Researcher: The target is a DUF600 domain-containing protein from Pseudomonadota.

Target sequence: MTPEIEALYPEIGQELLNALPSDFRQAWATAELLDDVSGTEVFYQTQQNEYFHIYDGLDDLDDLIFNLREQFKSLKQDVWSTITVWLNEEGRFSIDFGYEDVSDLGTAGARRKDWIKKNIGEHAKINYE

Starting minibinder: GFDEVLREVNELEEMAKRGGIVPNEKSNRSVEAQLKLFLNIIKEIKNTIRDYEEGEISEARAKAFMKMSLKIALKFGISEEVRQQIFKIMSLL

A model of the two together, with the target as the first chain:
């Protein structure tokens, strides 16, 4: 673990926190990355157990995640294609990396559906706005 | 519905095929390879419209997914003409 990577984790956590309302219970930032493109989106749960989706206003978070992957590439380590950053109201957070092939951008919606089922639950009603 | 959006997405597709994808210095992909990925984004947008028309997803979810797809498309090596078409489609959503 390099100082550059160690510094990025709290910056990513802070940018995710900056996107959230004060009454959030937990949140996820999820991204799929190729060498030349990335897509980042956020889901969060409120204290009222409602779920929301954020796709806009995430450029800084997306840039930090892309830079994190560039740091892994510079270390010649196996380079992840997906990331999930989880954060809760108590300040606990975790990062989970995936290595699946995300190059078929025409199936991104199906992968998002699977991600929601795994991480949030297939029965969650998510408000998109 | 999304009839106007679909018409403009079809125009976007034709623009991309007719030289609207240009070299991207940040990518080691050929223009041909970039075009294939871009056309897959178009396919995803059309699938989203179909899912809405079939009652599988709400209008709000369809708009969010399409806006997300279009934001990714803006990261490709694209001509100014294609870029403006993407913004036009986003304005309809």
């Amino acid at each position: 673990m390099t100082p550059e990577i160690e510094a990025l984790y709290p910056e990513i956590g802070q940018e995710l926190l900056n996107a959230l309302p004060s009454d959030f219970r937990q949140a996820w930032a999820t991204a799929e990355l190729l060498d030349d493109v990335s897509g980042t989106e956020v889901f969060y749960q409120t204290q009222q157990n409602e779920y929301f989706h954020i796709y806009d206003g995430l450029d800084d978070l997306d840039d930090l995640i892309f830079n994190l992957r560039e740091q892994f590439k510079s270390l010649k380590q196996d380079v992840w294609s997906t990331i999930t950053v989880w954060l809760n109201e108590e300040g606990r957070f975790s990062i989970d990396f995936g290595y699946e092939d995300v190059s078929d951008l025409g199936t991104a919606g199906a992968r998002r559906k699977d991600w929601i089922k795994k991480n949030i639950g297939e029965h969650a009603k998510i408000n998109y706005e | 519905g999304f009839d106007e959006v679909l018409r403009e997405v079809n125009e976007l597709e034709e623009m991309a095929k007719r030289g609207g994808i240009v070299p991207n210095e940040k990518s080691n992909r050929s223009v041909e390879a970039q075009l294939k990925l871009f056309l897959n984004i178009i396919k995803e947008i059309k699938n989203t419209i179909r899912d809405y028309e079939e009652g599988e997803i709400s209008e709000a979810r369809a708009k969010a997914f399409m806006k997300m797809s279009l934001k990714i498309a803006l990261k490709f090596g694209i001509s100014e003409e294609v870029r403006q078409q993407i913004f036009k489609i986003m304005s309809l959503l």

Modeller: The complexes are models, and every binding outcome is a prediction drawn from them, not a measurement.

Researcher: Claim: the binder mutation p.Lys75Leu improves on the starting design, our first parent. Agree or disagree?

Modeller: Disagree; predicted binding is far worse. From binder helix 3, Lys75 hydrogen-bonds to the target's Ser38, including its backbone, and forms a salt bridge with Asp62. Leucine can do neither, and the variant finds no reliable placement. This polar patch seems to need a positively charged hydrogen-bond donor.

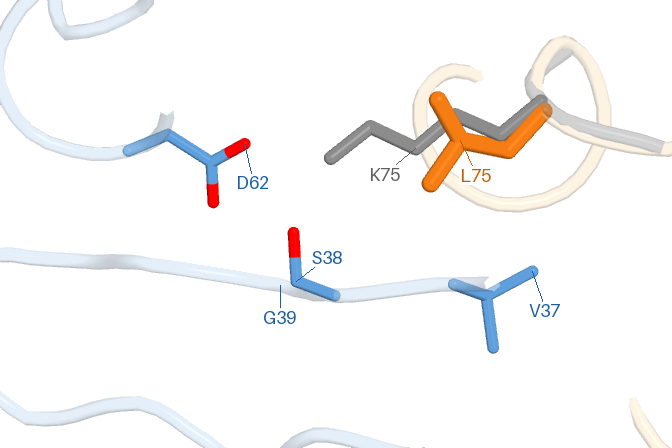
Mutation p.Lys75Leu overlaid on the parent's pose near target Ser38 and Asp62, with the old side chain gray, the new one orange and target residues blue. Throughout, dashed lines are the polar contacts of just the one model drawn; only those that persist from model to model count as bonds in the text.

Researcher: Is the p.Arg29Glu version a better binder than the parent?

Modeller: No, it is predicted to be poorer. Arg29, in a binder loop, forms a salt bridge with the target's Asp36. Glutamate only grazes that residue, and trading an opposite charge for a like one probably explains the loss.

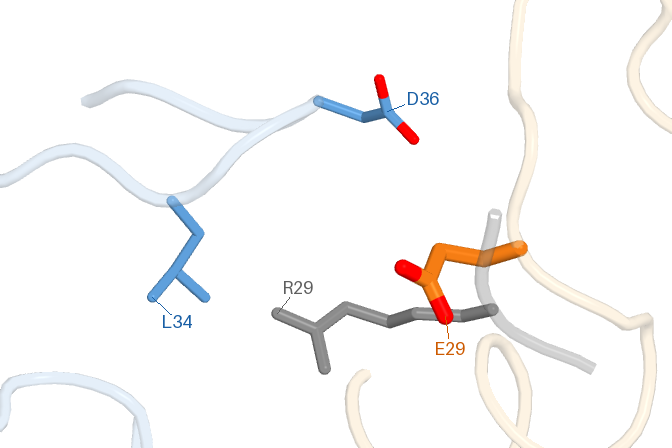
Mutation p.Arg29Glu with target Leu34 and Asp36.

Researcher: With p.Ile41Trp, would you call the result stronger or weaker?

Modeller: Much weaker, by prediction. Ile41 in binder helix 2 rests against the target's Leu105. Tryptophan keeps that contact and reaches Ala108 too, so lost contacts are not the explanation. The large ring may fit poorly where a compact hydrophobic side chain sat.

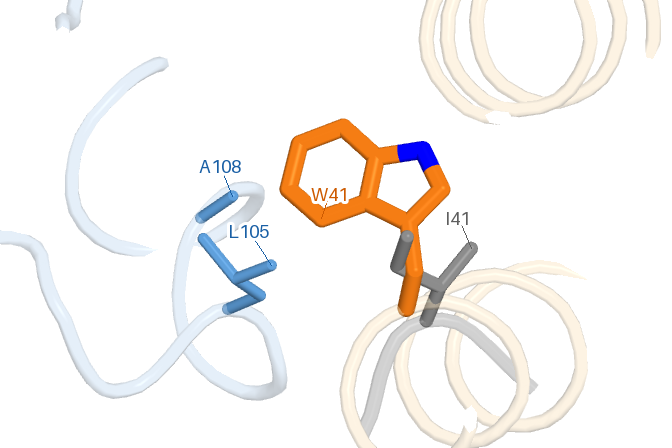
Mutation p.Ile41Trp with target Leu105 and Ala108.

Researcher: Up, down or flat: how does p.Lys26Tyr affect binding?

Modeller: Flat, in the prediction. This binder loop position only brushes the target's Asp36 with either side chain, so it probably contributes little. Elsewhere, the binder's Lys67 loses its hydrogen bond to target Tyr55 at no apparent cost.

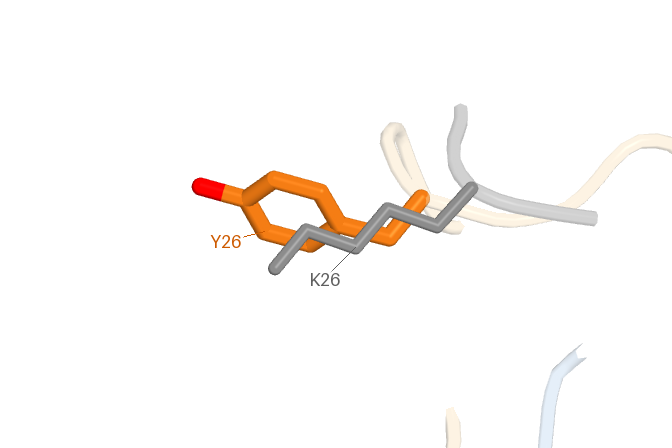
Mutation p.Lys26Tyr, with no target residue near enough to be drawn.

Researcher: Would you expect p.Phe65Thr to help the binder engage the target?

Modeller: No, it is expected to hinder engagement. Phe65 in binder helix 3 lies against the target's Arg112 and Tyr128, both good partners for an aromatic ring. Threonine hardly reaches Arg112 and loses Tyr128, presumably because it is too short.

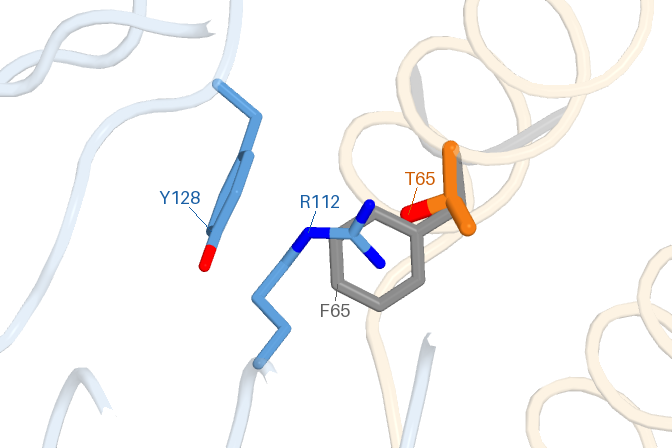
Mutation p.Phe65Thr with target Arg112 and Tyr128.

Researcher: Is p.Glu44Lys worse at binding than the parent?

Modeller: Yes, it is predicted to be far worse. Glu44 in binder helix 2 sits against target Gly106 and hydrogen-bonds to the backbone of Gly109, near the start of a target helix. Such sites often expose backbone NH groups that welcome a carboxylate. Lysine cannot accept that bond and would bring positive charge toward the target's Arg112, which may be why no dependable pose emerges.

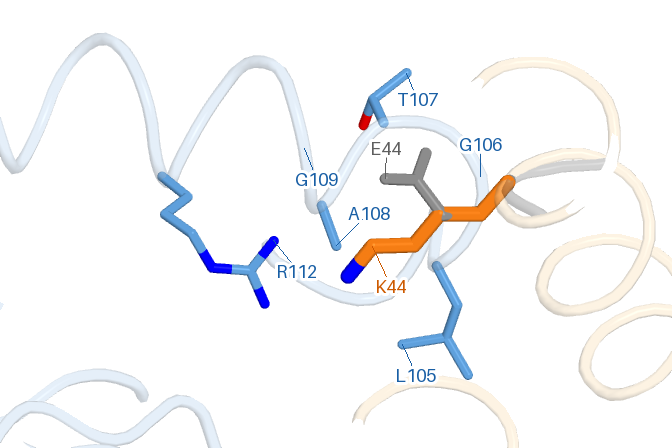
Mutation p.Glu44Lys overlaid on the parent's pose near target Gly106, Gly109 and Arg112.

Researcher: Claim: p.Glu44Pro binds better than the parent. Agree or disagree?

Modeller: Disagree; it is predicted to bind far worse, again without a trustworthy pose. Proline offers no side-chain acceptor for the target's Gly109 backbone, and it may also distort binder helix 2.

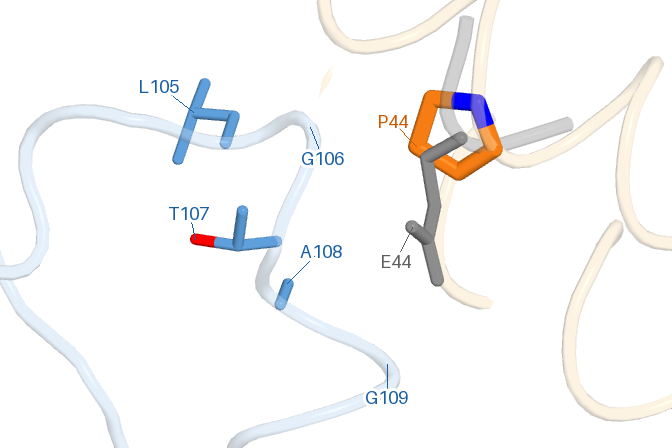
Mutation p.Glu44Pro with target Leu105 through Gly109.

Researcher: Does p.Asn40Gly make a better binder than the parent?

Modeller: Yes, it is predicted to be better, and it becomes the parent. Asn40 in binder helix 2 leans on the target's Leu105. Glycine gives up that contact and forms a backbone-to-backbone hydrogen bond with target Gly106. Removing the side chain plausibly lets the target loop approach the helix more closely. The gain comes even though binder Lys67 loses its hydrogen bond to target Tyr55.

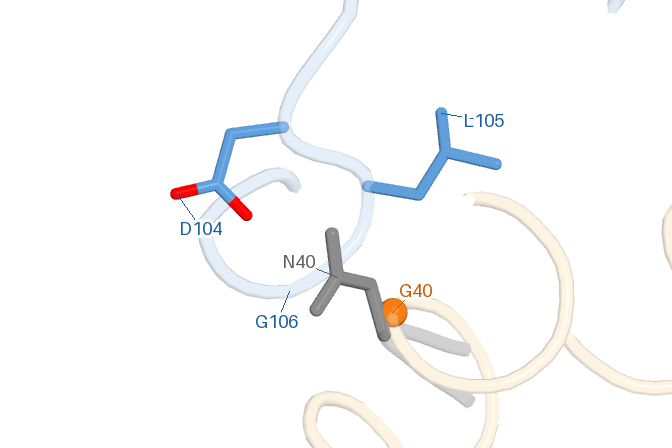
Mutation p.Asn40Gly with target Asp104, Leu105 and Gly106.

Researcher: If p.Met68Arg is added to this parent, is the result stronger or weaker?

Modeller: Neither; predicted binding is comparable, so methionine stays. Met68 in binder helix 3 covers the target's Gly39, Thr40, Glu41 and Tyr55. Arginine still lies against Glu41 and Tyr55, adding a salt bridge to Glu41 and a hydrogen bond to the Gly39 backbone. It also comes close to the target's Arg112, and that repulsion may cancel the gains.

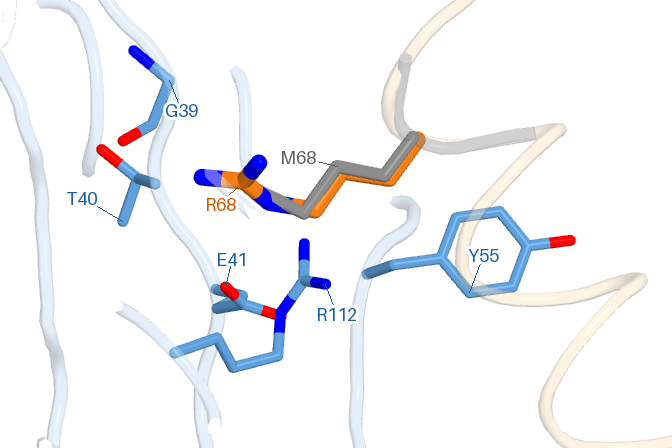
Mutation p.Met68Arg with target Gly39, Glu41, Tyr55 and Arg112.

Researcher: Up, down or flat for p.Glu44Tyr?

Modeller: Sharply down, as modelled. Like glutamate, tyrosine touches the target's Gly106 and Ala108, but it hydrogen-bonds to Arg112 instead of the Gly109 backbone. Binder Ala60 also loses contact with target Tyr128, and binder Met68 with target Gly39. Together with lysine and proline, this suggests that the carboxylate's bond to the backbone is hard to replace.

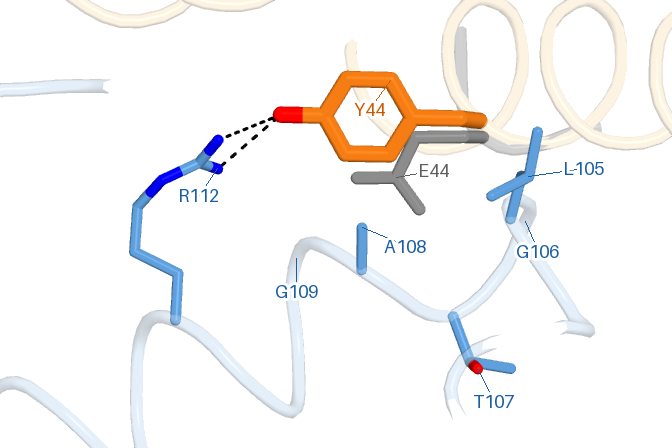
Mutation p.Glu44Tyr with target Gly106, Ala108, Gly109 and Arg112.

Researcher: Would you expect p.Phe65His to help engagement?

Modeller: No, predicted engagement seems unaffected, and phenylalanine stays. Histidine loses the target's Tyr128 but still lies against Arg112. Since threonine gave up most of the Arg112 contact as well and fared worse, a flat ring against that arginine looks like the important feature.

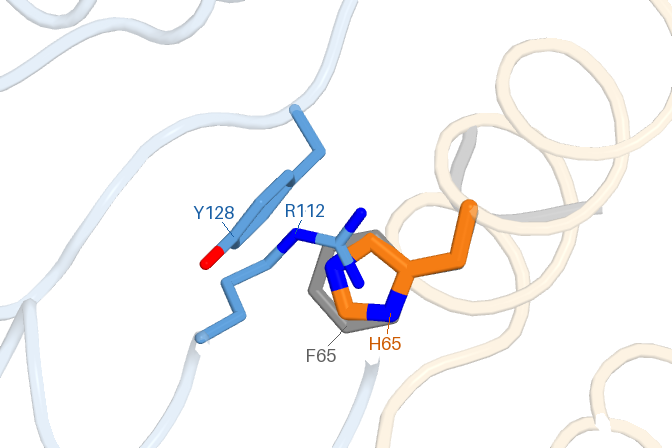
Mutation p.Phe65His with target Arg112 and Tyr128.

Researcher: Is p.Arg61Glu worse at binding than the parent?

Modeller: No, it is predicted to be better, so the parent now carries p.Asn40Gly/p.Arg61Glu. Both side chains rest against the target's Tyr128 from binder helix 3, so the contacts do not explain the gain. A change in local electrostatics or helix stability is possible, but that is conjecture.

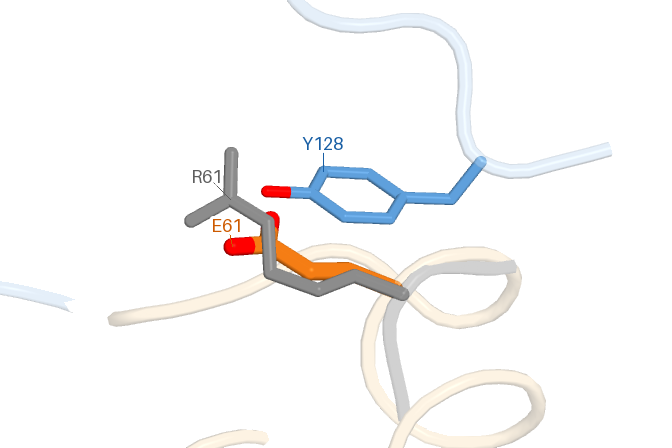
Mutation p.Arg61Glu with target Tyr128.

Researcher: Claim: p.Ala60Lys improves on this parent. Agree or disagree?

Modeller: Disagree; predicted binding is about equal, and alanine stays. Ala60 in binder helix 3 only skims the target's Tyr128 and Glu129. Lysine skims Tyr128 and forms no salt bridge with Glu129, so the position appears peripheral.

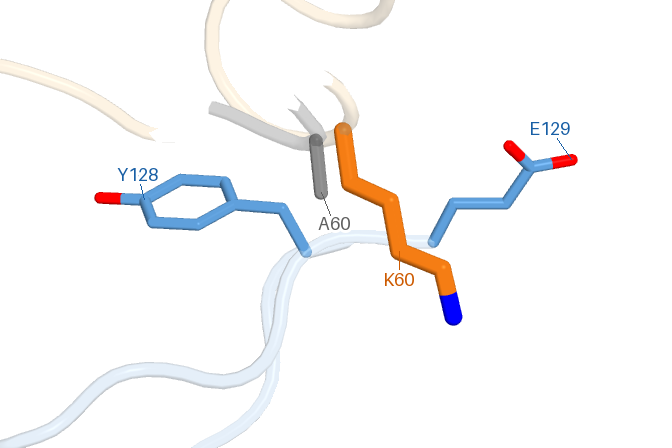
Mutation p.Ala60Lys with target Tyr128 and Glu129.

Researcher: Is p.Met68Arg a better binder than the parent, now that Glu61 is present?

Modeller: No, they are predicted to be on par, so methionine stays again. Arginine keeps methionine's contacts with target Gly39, Glu41 and Tyr55, bonds to the Gly39 backbone and pairs with Glu41, but remains near Arg112. Elsewhere, binder Asp51 gains a salt bridge to target Lys113 and binder Phe65 reaches target His53, while binder Lys75 loses a hydrogen bond to target Ser38. These changes seem to balance out.

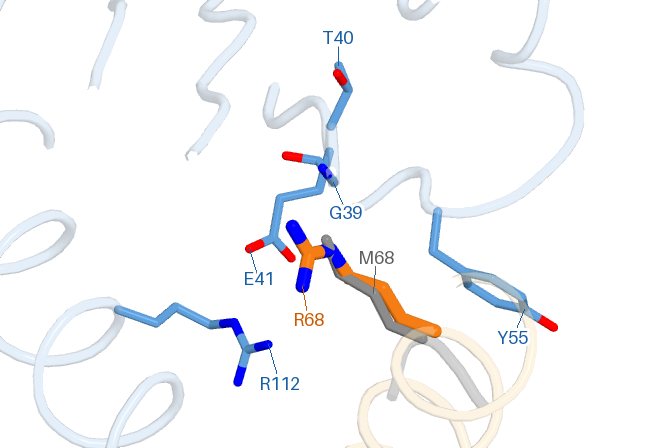
Mutation p.Met68Arg with target Gly39, Thr40, Glu41, Tyr55 and Arg112.

Researcher: Would p.Lys75Arg make the binder stronger or weaker?

Modeller: Neither; it is predicted to be comparable, and lysine stays. Arginine keeps a hydrogen bond to the target's Ser38 and the salt bridge to Asp62, trading the Ser38 backbone bond for a salt bridge to Asp59. Set beside leucine, this supports a need for a long, positive side chain.

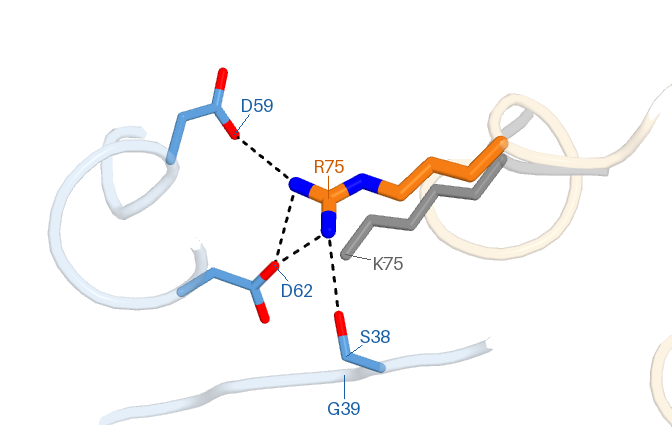
Mutation p.Lys75Arg with target Ser38, Asp59 and Asp62.

Researcher: Up, down or flat for p.Ala64Trp?

Modeller: Down, by prediction. Ala64 in binder helix 3 sits against the target's Tyr128. Tryptophan adds contacts with His53, Tyr55 and Glu129, including a hydrogen bond to His53, and binder Met68 newly touches target His53 and Arg112. Those extra contacts do not account for a loss, though the bulky ring may disturb how the helix seats.

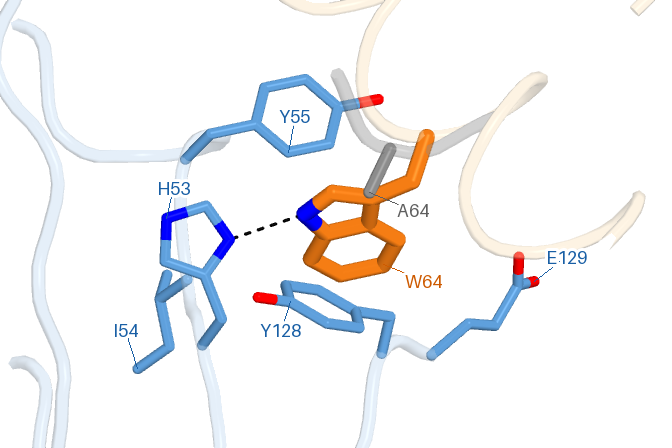
Mutation p.Ala64Trp with target His53, Tyr55, Tyr128 and Glu129.

Researcher: Which design is best overall?

Modeller: The one carrying p.Asn40Gly/p.Arg61Glu. It is predicted to bind far better than the starting design, with a confidently modelled interface.

Its sequence: GFDEVLREVNELEEMAKRGGIVPNEKSNRSVEAQLKLFLGIIKEIKNTIRDYEEGEISEAEAKAFMKMSLKIALKFGISEEVRQQIFKIMSLL

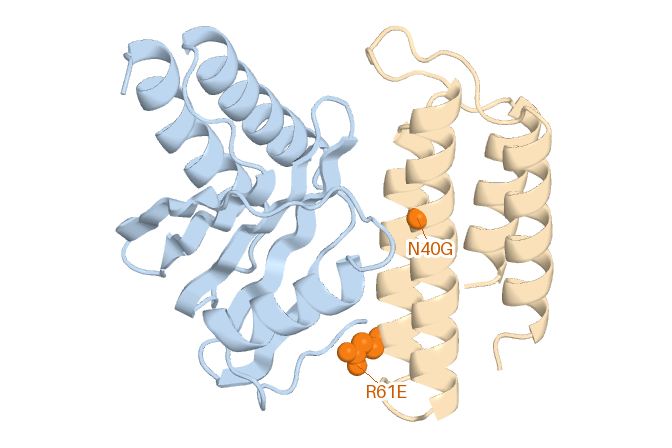
The whole final complex, with the target pale blue, the binder pale orange and the mutated positions as orange spheres.

Researcher: What does this target want from a binder?

Modeller: The predictions favor close backbone contact between binder helix 2 and the target's Leu105 to Gly109 stretch. That means glycine at binder position 40, a compact hydrophobe such as isoleucine at 41, and glutamate at 44 bonding to the Gly109 backbone. In the best design, binder Lys43 also pairs with target Asp104, and binder Asn47 bonds to the target's Gly106 backbone, though neither was varied.

They also favor positive charge facing the target's aspartates: arginine at binder position 29 for Asp36, and lysine or arginine at 75 for Asp62 and Ser38. Along binder helix 3, position 65 suits a ring against target Arg112, and 68 takes methionine or arginine across target Glu41 and Tyr55. Beside target Tyr128, the binder does better with a small residue at 64 and with glutamate rather than arginine at 61. Binder positions 26 and 60 look tolerant.

The predictions argue against replacing Glu44, removing the positive charge at 29 or 75, shrinking 65 to threonine, and putting tryptophan at 41 or 64, where more contact comes with weaker modelled binding.